User: What is the target, and where is the site?

Expert: It is the glutamate-rich protein GrpB from Bacillaceae. The modelled site spans helices, strands and neighbouring loops.

User: The target sequence is: MEVPIPNIKAKPVIDIMVEVTNISEVDKFNSEMEQLGYEVMGEYGIPKRRFFIKGGDNRTHHVHFYEEGNEEIARHLAFRDYMIAHPEEAIKYSELKQTLAEKSPTNITKYIEGKNNYIKAIDDKAETWRKTNLFN

The starting nanobody is: QWQLVESGGGLVQAGGSLRLSCTASGFTFGRYGEAWYRQTAGNEREWVAFIELPSDTLYAKSVKGRFTISRDNAKNTVYLQMNSLKPEDTAVYYCATYVPRGYYSPSPHWGQGTPVTVSS

Predicted structure:
Amino acid sequence: MEVPIPNIKAKPVIDIMVEVTNISEVDKFNSEMEQLGYEVMGEYGIPKRRFFIKGGDNRTHHVHFYEEGNEEIARHLAFRDYMIAHPEEAIKYSELKQTLAEKSPTNITKYIEGKNNYIKAIDDKAETWRKTNLFN
Amino acid sequence: QWQLVESGGGLVQAGGSLRLSCTASGFTFGRYGEAWYRQTAGNEREWVAFIELPSDTLYAKSVKGRFTISRDNAKNTVYLQMNSLKPEDTAVYYCATYVPRGYYSPSPHWGQGTPVTVSS
């Protein structure tokens, strides 16, 4: 999972979420998105999403189109907003990824598990934080 | 309905090159990344390369500098460019994508494998 917020060791990402009633209608605009410089990623692992990336290796804009009712919407927003409000966590995540890569350069399973355990912890914190109505 | 199909394997002489391809159908590659593994007879699958979004790559020490993992998102395909091949690179090569099976422990979804033989 990419961290969609600025930190010292990662490039800033502009993260845009759009809700639509019919996700398949977004596909009609793939050519227009490409003309604006976006790479078309399709669902990219999340059903009923269309994902677009701009900026190549050195900078990214992420645009997510979700069909209304997609369970990922709430989790995505909570994670994003929590990390924006807690920039120290973005630094910790970047440092964790670096540490995992250095300690287990040949053991990708441990890298993936360690990274995902941290993401789990953040998602739990973000959900609790969001339920206190800090956004609303 | 989810399918990973590897191709590009074969017989090559030491010092040669091959490019393996892994195309996903029925799904789009996910946010947990894609990997190449290889397996020799009687041994566990050994990790070779990993890619997470276009710029984040990791390589096993034995292949770093010789192998390059890349992804073509328009074709929903991950590649492994293998250069300066050695006989010890002989193996069946597997593509894997990591899918969210339970939010916290993504597990690999495997392809069928493509055999590579490097002769001396």

How should I read the results?

Expert: All structures and changes in binding are computed, with none confirmed by measurement. Numbering is sequential along each chain, not an antibody scheme. Each round mutates the template, the best binder so far.

User: Does the T28R variant bind the target less well than the starting template?

Expert: Yes, it is predicted to bind less well. A long, positive arginine replaces a small threonine in CDR1. Neither design docks convincingly, so contacts cannot explain the difference.

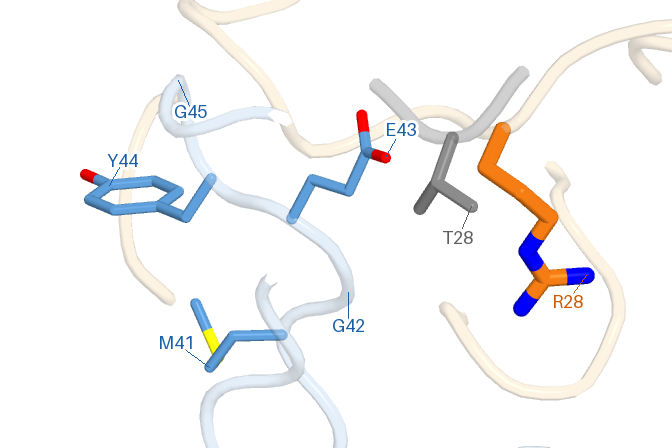
T28R near target Met41 to Gly45, with the old side chain gray, the new one orange and target residues blue. Each close-up shows one of several predicted models, with close polar atoms joined by dashes; only those that persist from model to model count as bonds in the text.

User: Claim: the P54L/P106F variant and the template bind about equally. True or false?

Expert: False; the variant is predicted to bind far better and becomes the template. A definite pose emerges, with Leu54 in CDR2 against target Arg59 and His62, and Phe106 in CDR3 against target Thr109, Ile112 and Glu113. An aromatic ring plausibly suits that partly hydrophobic helix face, but this round cannot separate the two mutations.

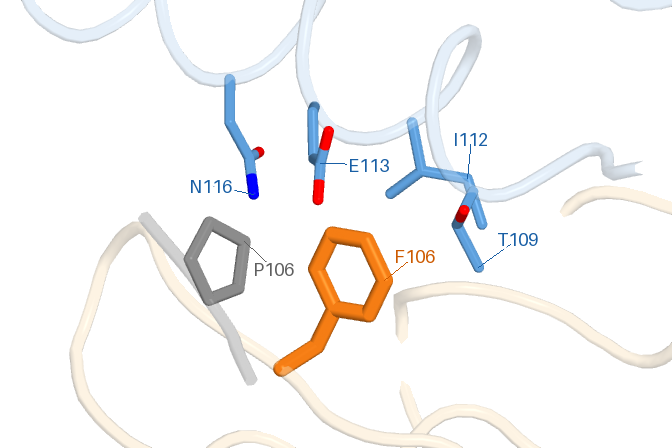
P106F beside target Thr109, Ile112, Glu113 and Asn116.

User: Is binding worse or better with D56M/L58H?

Expert: Worse, in the prediction. In CDR2, binder Leu58 rests on target Ala101 and Tyr111, whereas the more polar histidine hydrogen-bonds to the backbone of target Thr106 in a different pose. Neither residue at binder position 56 makes a steady contact, so the lost hydrophobic packing may be the cost.

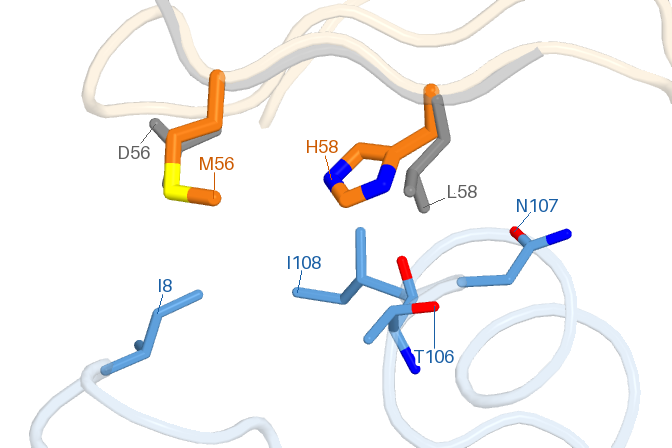
D56M/L58H near target Thr106 to Ile108, with the old binder laid onto the new pose.

User: Is Y32M/F106K likely to harm binding?

Expert: Yes, the predicted harm is large, and no reliable pose remains. In the template, Tyr32 in CDR1 packs against target Ile112 and hydrogen-bonds to Asn116, while binder Phe106 covers the same helix. Trading both rings for flexible chains, one charged, probably strips away that cover.

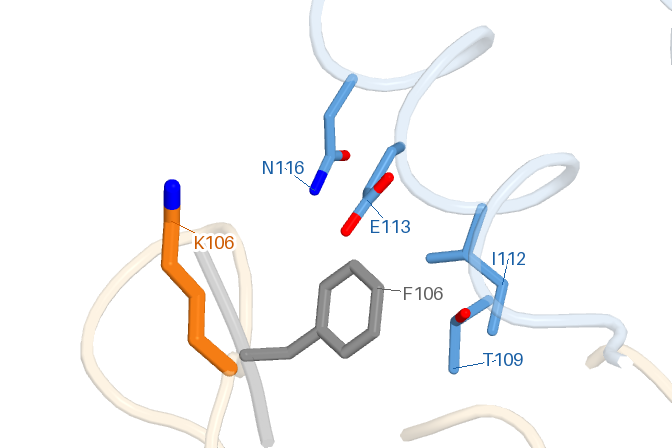
F106K laid onto the earlier pose, near target Thr109, Ile112 and Glu113.

User: How does L54W/L58Y alter the interaction?

Expert: The modelled interaction is greatly diminished. Binder Trp54 keeps target His62 but trades Arg59 for Lys9, while binder Tyr58 keeps leucine's partners and adds a hydrogen bond to target Tyr111. Elsewhere, binder Leu53 leaves target Glu2, and target Arg59 loses its hydrogen bond with binder Ser55 and sits near the like-charged binder Arg71. The larger rings may disturb the fit of CDR2.

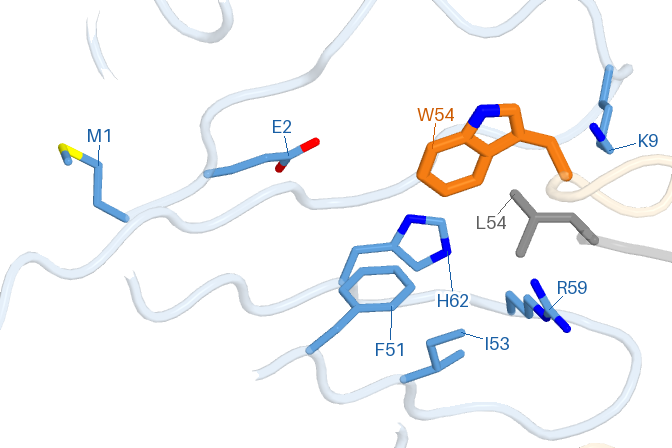
L54W among target Lys9, Arg59 and His62.

User: Would swapping the template for the Y32T/L53Y variant improve our hit?

Expert: No, it is a predicted setback. Binder Thr32 still meets target Ile112 but loses Asn116. In CDR2, Leu53 nestles against target Glu2, Tyr44 and Phe51, whereas tyrosine only grazes target Arg59. A new backbone hydrogen bond from binder Arg31 to target Tyr44 apparently fails to compensate.

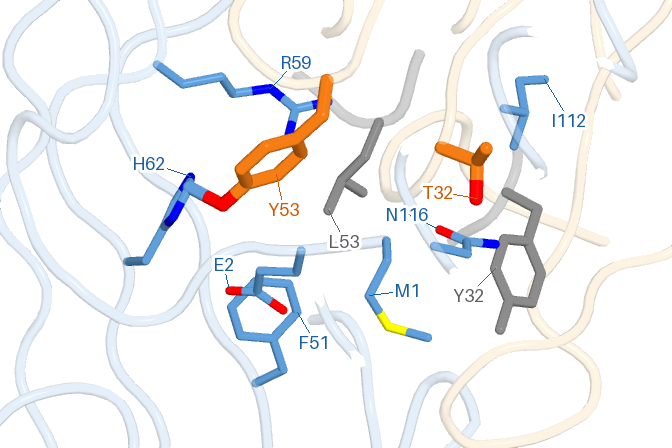
Y32T/L53Y with target Glu2, Phe51, Arg59, Ile112 and Asn116.

User: Does the E52P/Y98Q variant bind less well than the template?

Expert: No, it is expected to bind about as well, and the template stays. Proline removes the salt bridge from CDR2's Glu52 to target Lys115. In CDR3, Tyr98 lies on target Ile108 and Ile112, while glutamine just brushes target Tyr44. The pose differs, and these contacts do not explain why the losses are tolerated.

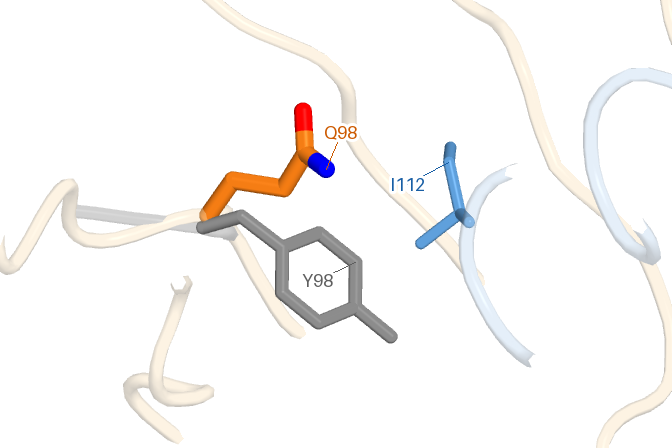
Y98Q near target Ile112, with the old binder laid onto the new pose.

User: True or false: the G33D variant and the template bind about equally.

Expert: False; predicted binding is better, and this becomes the template. Gly33 in CDR1 has no steady partner, while aspartate lightly touches target Met1, Tyr44 and Lys115, whose positive charge may suit it. Its neighbours may contribute too: binder Arg31 gains a salt bridge to target Glu39 and a backbone hydrogen bond to Tyr44, and binder Tyr32 moves from target Ile112 and Asn116 onto Tyr44.

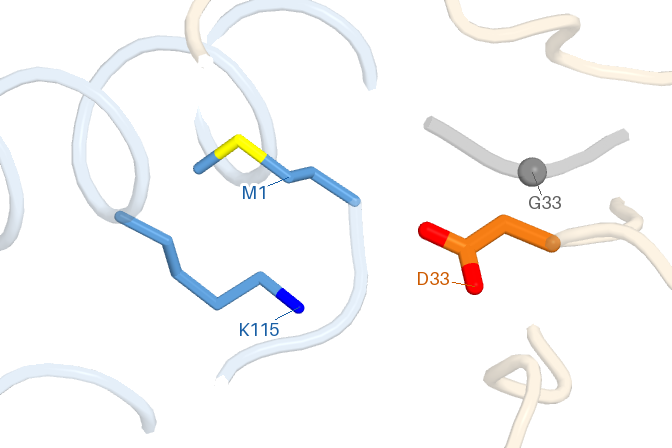
G33D beside target Met1 and Lys115.

User: Is binding worse or better with R31Y/L58I?

Expert: Far worse, as modelled. In CDR1, Arg31 forms salt bridges with target Glu39 and Asp57, whereas tyrosine hydrogen-bonds to target Asp15, His62 and His64 in a shifted pose. Binder position 58 trades target Ala101 and Tyr111 for Lys97 and Gln98, and the binder's framework Tyr37 and Trp47 lose contacts. The new bonds seem a poor exchange.

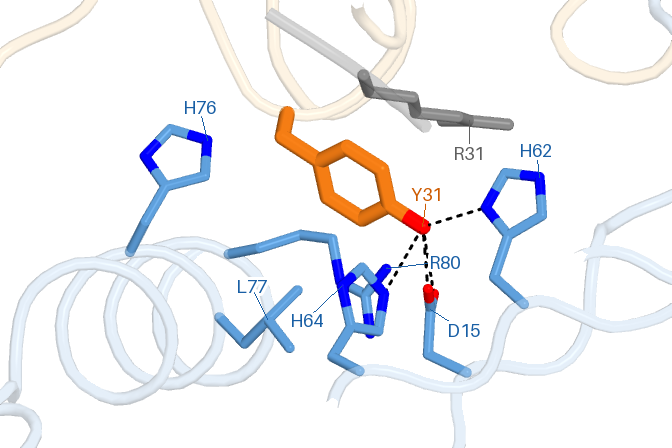
R31Y near target Asp15, His62 and His64, with the old binder laid onto the new pose.

User: Is L58Y/G102L likely to be harmful?

Expert: Yes, a large loss is predicted. Gly102 in CDR3 skims target Gly45, while leucine meets target Met17, His64 and His76 in another pose, where binder Tyr58 has no steady partner. The original pose may lack room for a side chain at 102, though Tyr58 could share the blame.

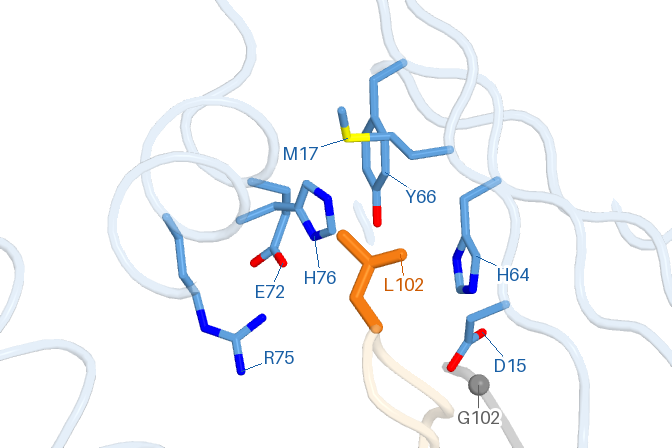
G102L near target Met17, His64 and His76, with the old binder laid onto the new pose.

User: State how D33F/Y104L alters the interaction.

Expert: The computed interaction is sharply diminished, with no dependable pose. Tyr104 in CDR3 lies against target Ile119, Lys120 and Asp123 and hydrogen-bonds to that aspartate, which leucine's side chain cannot do. Binder Phe33 also replaces a small acid near target Lys115 with a bulky ring. Either could be responsible.

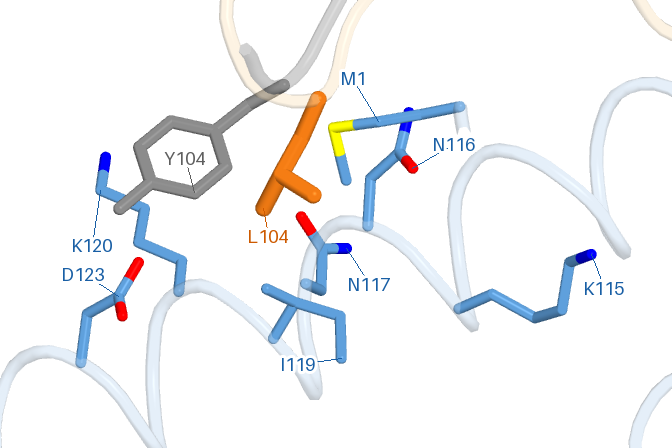
Y104L laid onto the earlier pose, near target Ile119, Lys120 and Asp123.

User: Would switching to the P100G variant improve our hit?

Expert: No, it is a major predicted setback. Pro100 in CDR3 sits against target Tyr44, and with glycine the binder finds no clear pose. Glycine removes that packing surface and frees the backbone, so proline probably helps hold the loop in shape.

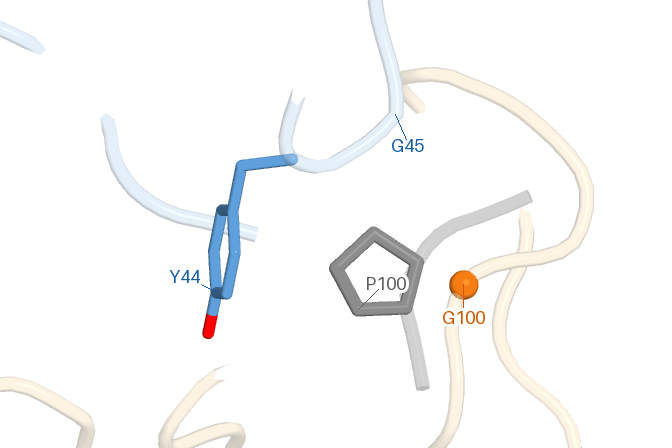
P100G laid onto the earlier pose, beside target Tyr44 and Gly45.

User: Does the F50Y variant bind less well than the template?

Expert: No, about as well by prediction, so Phe50 stays. Either ring at this CDR2 position contacts target Ile108, Tyr111 and Ile112, and the hydroxyl appears to add little.

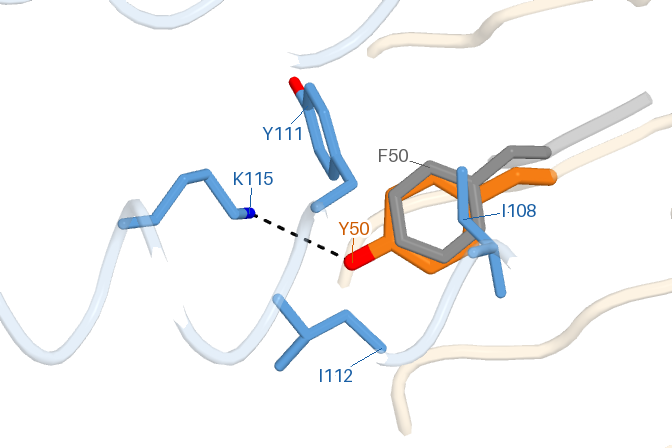
F50Y with target Ile108, Tyr111, Ile112 and Lys115.

User: Claim: the Y103R/S105G variant and the template bind about equally. True or false?

Expert: False; the variant is predicted to bind better and becomes the template. In CDR3, Tyr103 contacts target Ile46, Arg75 and Ile119. Arginine keeps the first two, adds target Met1 and forms a salt bridge with Asp123, which may outweigh repulsion from Arg75. Binder position 105 only brushes target Asn116 either way, but glycine could help the loop settle: binder Gly102 gains a backbone hydrogen bond with target Gly45. Neither mutation can take sole credit.

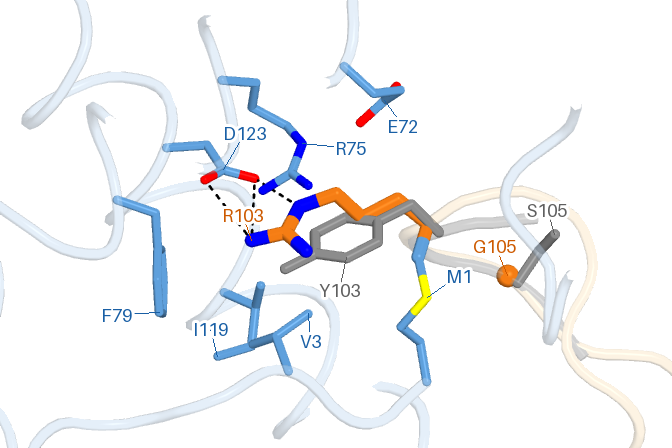
Y103R/S105G with target Met1, Arg75, Ile119 and Asp123.

User: Is binding worse or better with G30F?

Expert: Neither; predicted binding is about unchanged, and the template stays. Both residues at this CDR1 position merely graze target Val40 and Met41, so the ring seems to find little to cover.

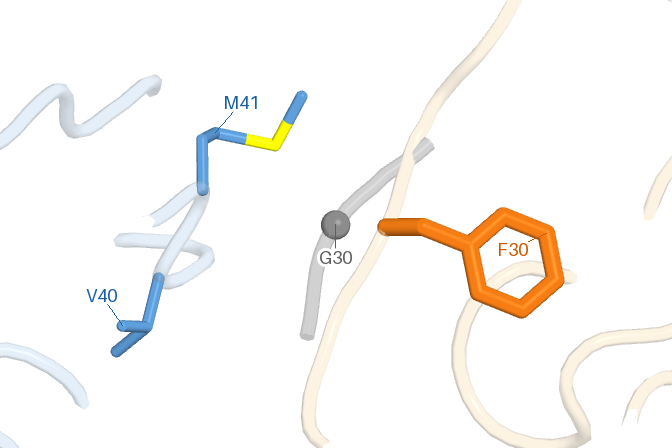
G30F beside target Val40 and Met41.

User: Is L54P likely to harm binding?

Expert: No, it is predicted to be neutral, and Leu54 stays. By now this leucine hardly touches target Glu2 and Ile53, while the restored proline rests on target Asp57 and Arg59. This suggests that Phe106 supplies most of the P54L/P106F gain, although the template has changed since.

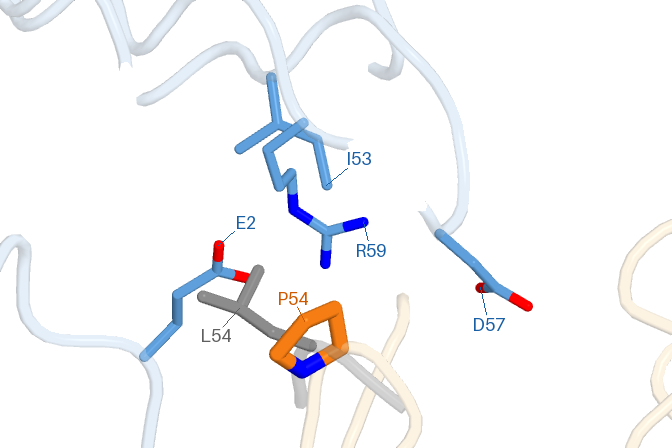
L54P among target Glu2, Ile53, Asp57 and Arg59.

User: How does R103S alter the interaction?

Expert: It is greatly diminished in the prediction, leaving no trustworthy pose. Serine is probably too short to replace arginine's packing against target Met1, Ile46 and Arg75, and cannot form its salt bridge to Asp123. Since tyrosine also supports a pose here, reach may matter more than charge alone.

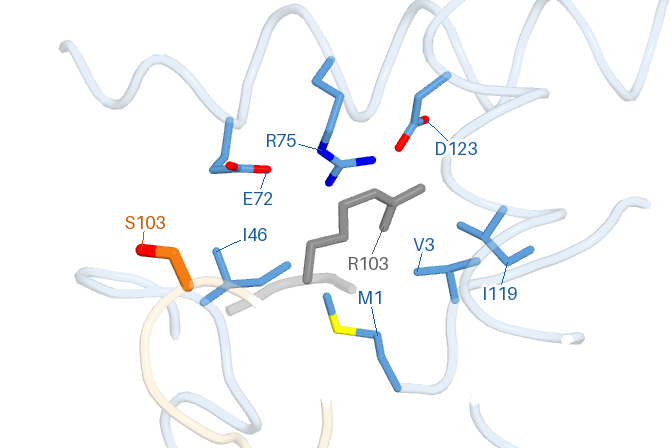
R103S laid onto the earlier pose, near target Ile46, Arg75 and Asp123.

User: Would swapping the template for the D56I variant improve our hit?

Expert: No, it is a lateral change by prediction, so Asp56 stays. Its salt bridge to target Lys97 gives way to a glancing contact. Binder Arg31 and Ser55 gain bonds to target Asp57, which may compensate.

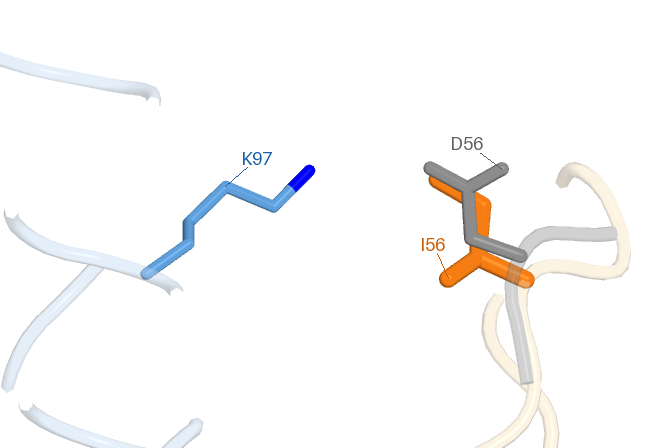
D56I beside target Lys97.

User: Which design is best overall?

Expert: The one carrying G33D/P54L/Y103R/S105G/P106F, predicted to bind far better than the start and with a well-defined interface: QWQLVESGGGLVQAGGSLRLSCTASGFTFGRYDEAWYRQTAGNEREWVAFIELLSDTLYAKSVKGRFTISRDNAKNTVYLQMNSLKPEDTAVYYCATYVPRGRYGFSPHWGQGTPVTVSS

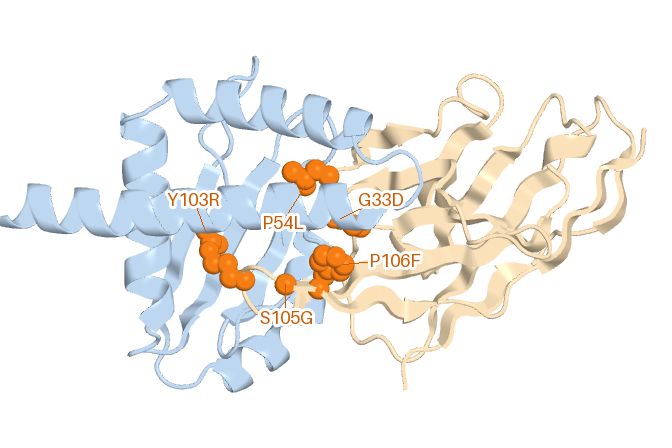
The whole complex, with the target pale blue, the binder pale orange and side chains that differ from the start as orange spheres.

User: What does this target want from a binder?

Expert: The predictions favor hydrophobic cover over the target helix bearing Ile108, Tyr111 and Ile112, supplied by binder Phe106, Tyr98, Leu58, either phenylalanine or tyrosine at 50, and framework Tyr37 and Trp47. In CDR3 they favor proline at 100 and a long side chain at 103, with arginine there and Tyr104 both reaching target Asp123. In CDR1 they favor a small acid at 33, alongside Arg31 paired with target Glu39.

Binder positions 30, 54 and 56 each tolerate the single mutation tried. The predictions argue against loosening position 100 or shortening 103. On the weaker evidence of paired mutations, they also disfavor losing the rings at 104 and 106, enlarging Gly102, or replacing Arg31, Tyr32, Leu53 or Leu58.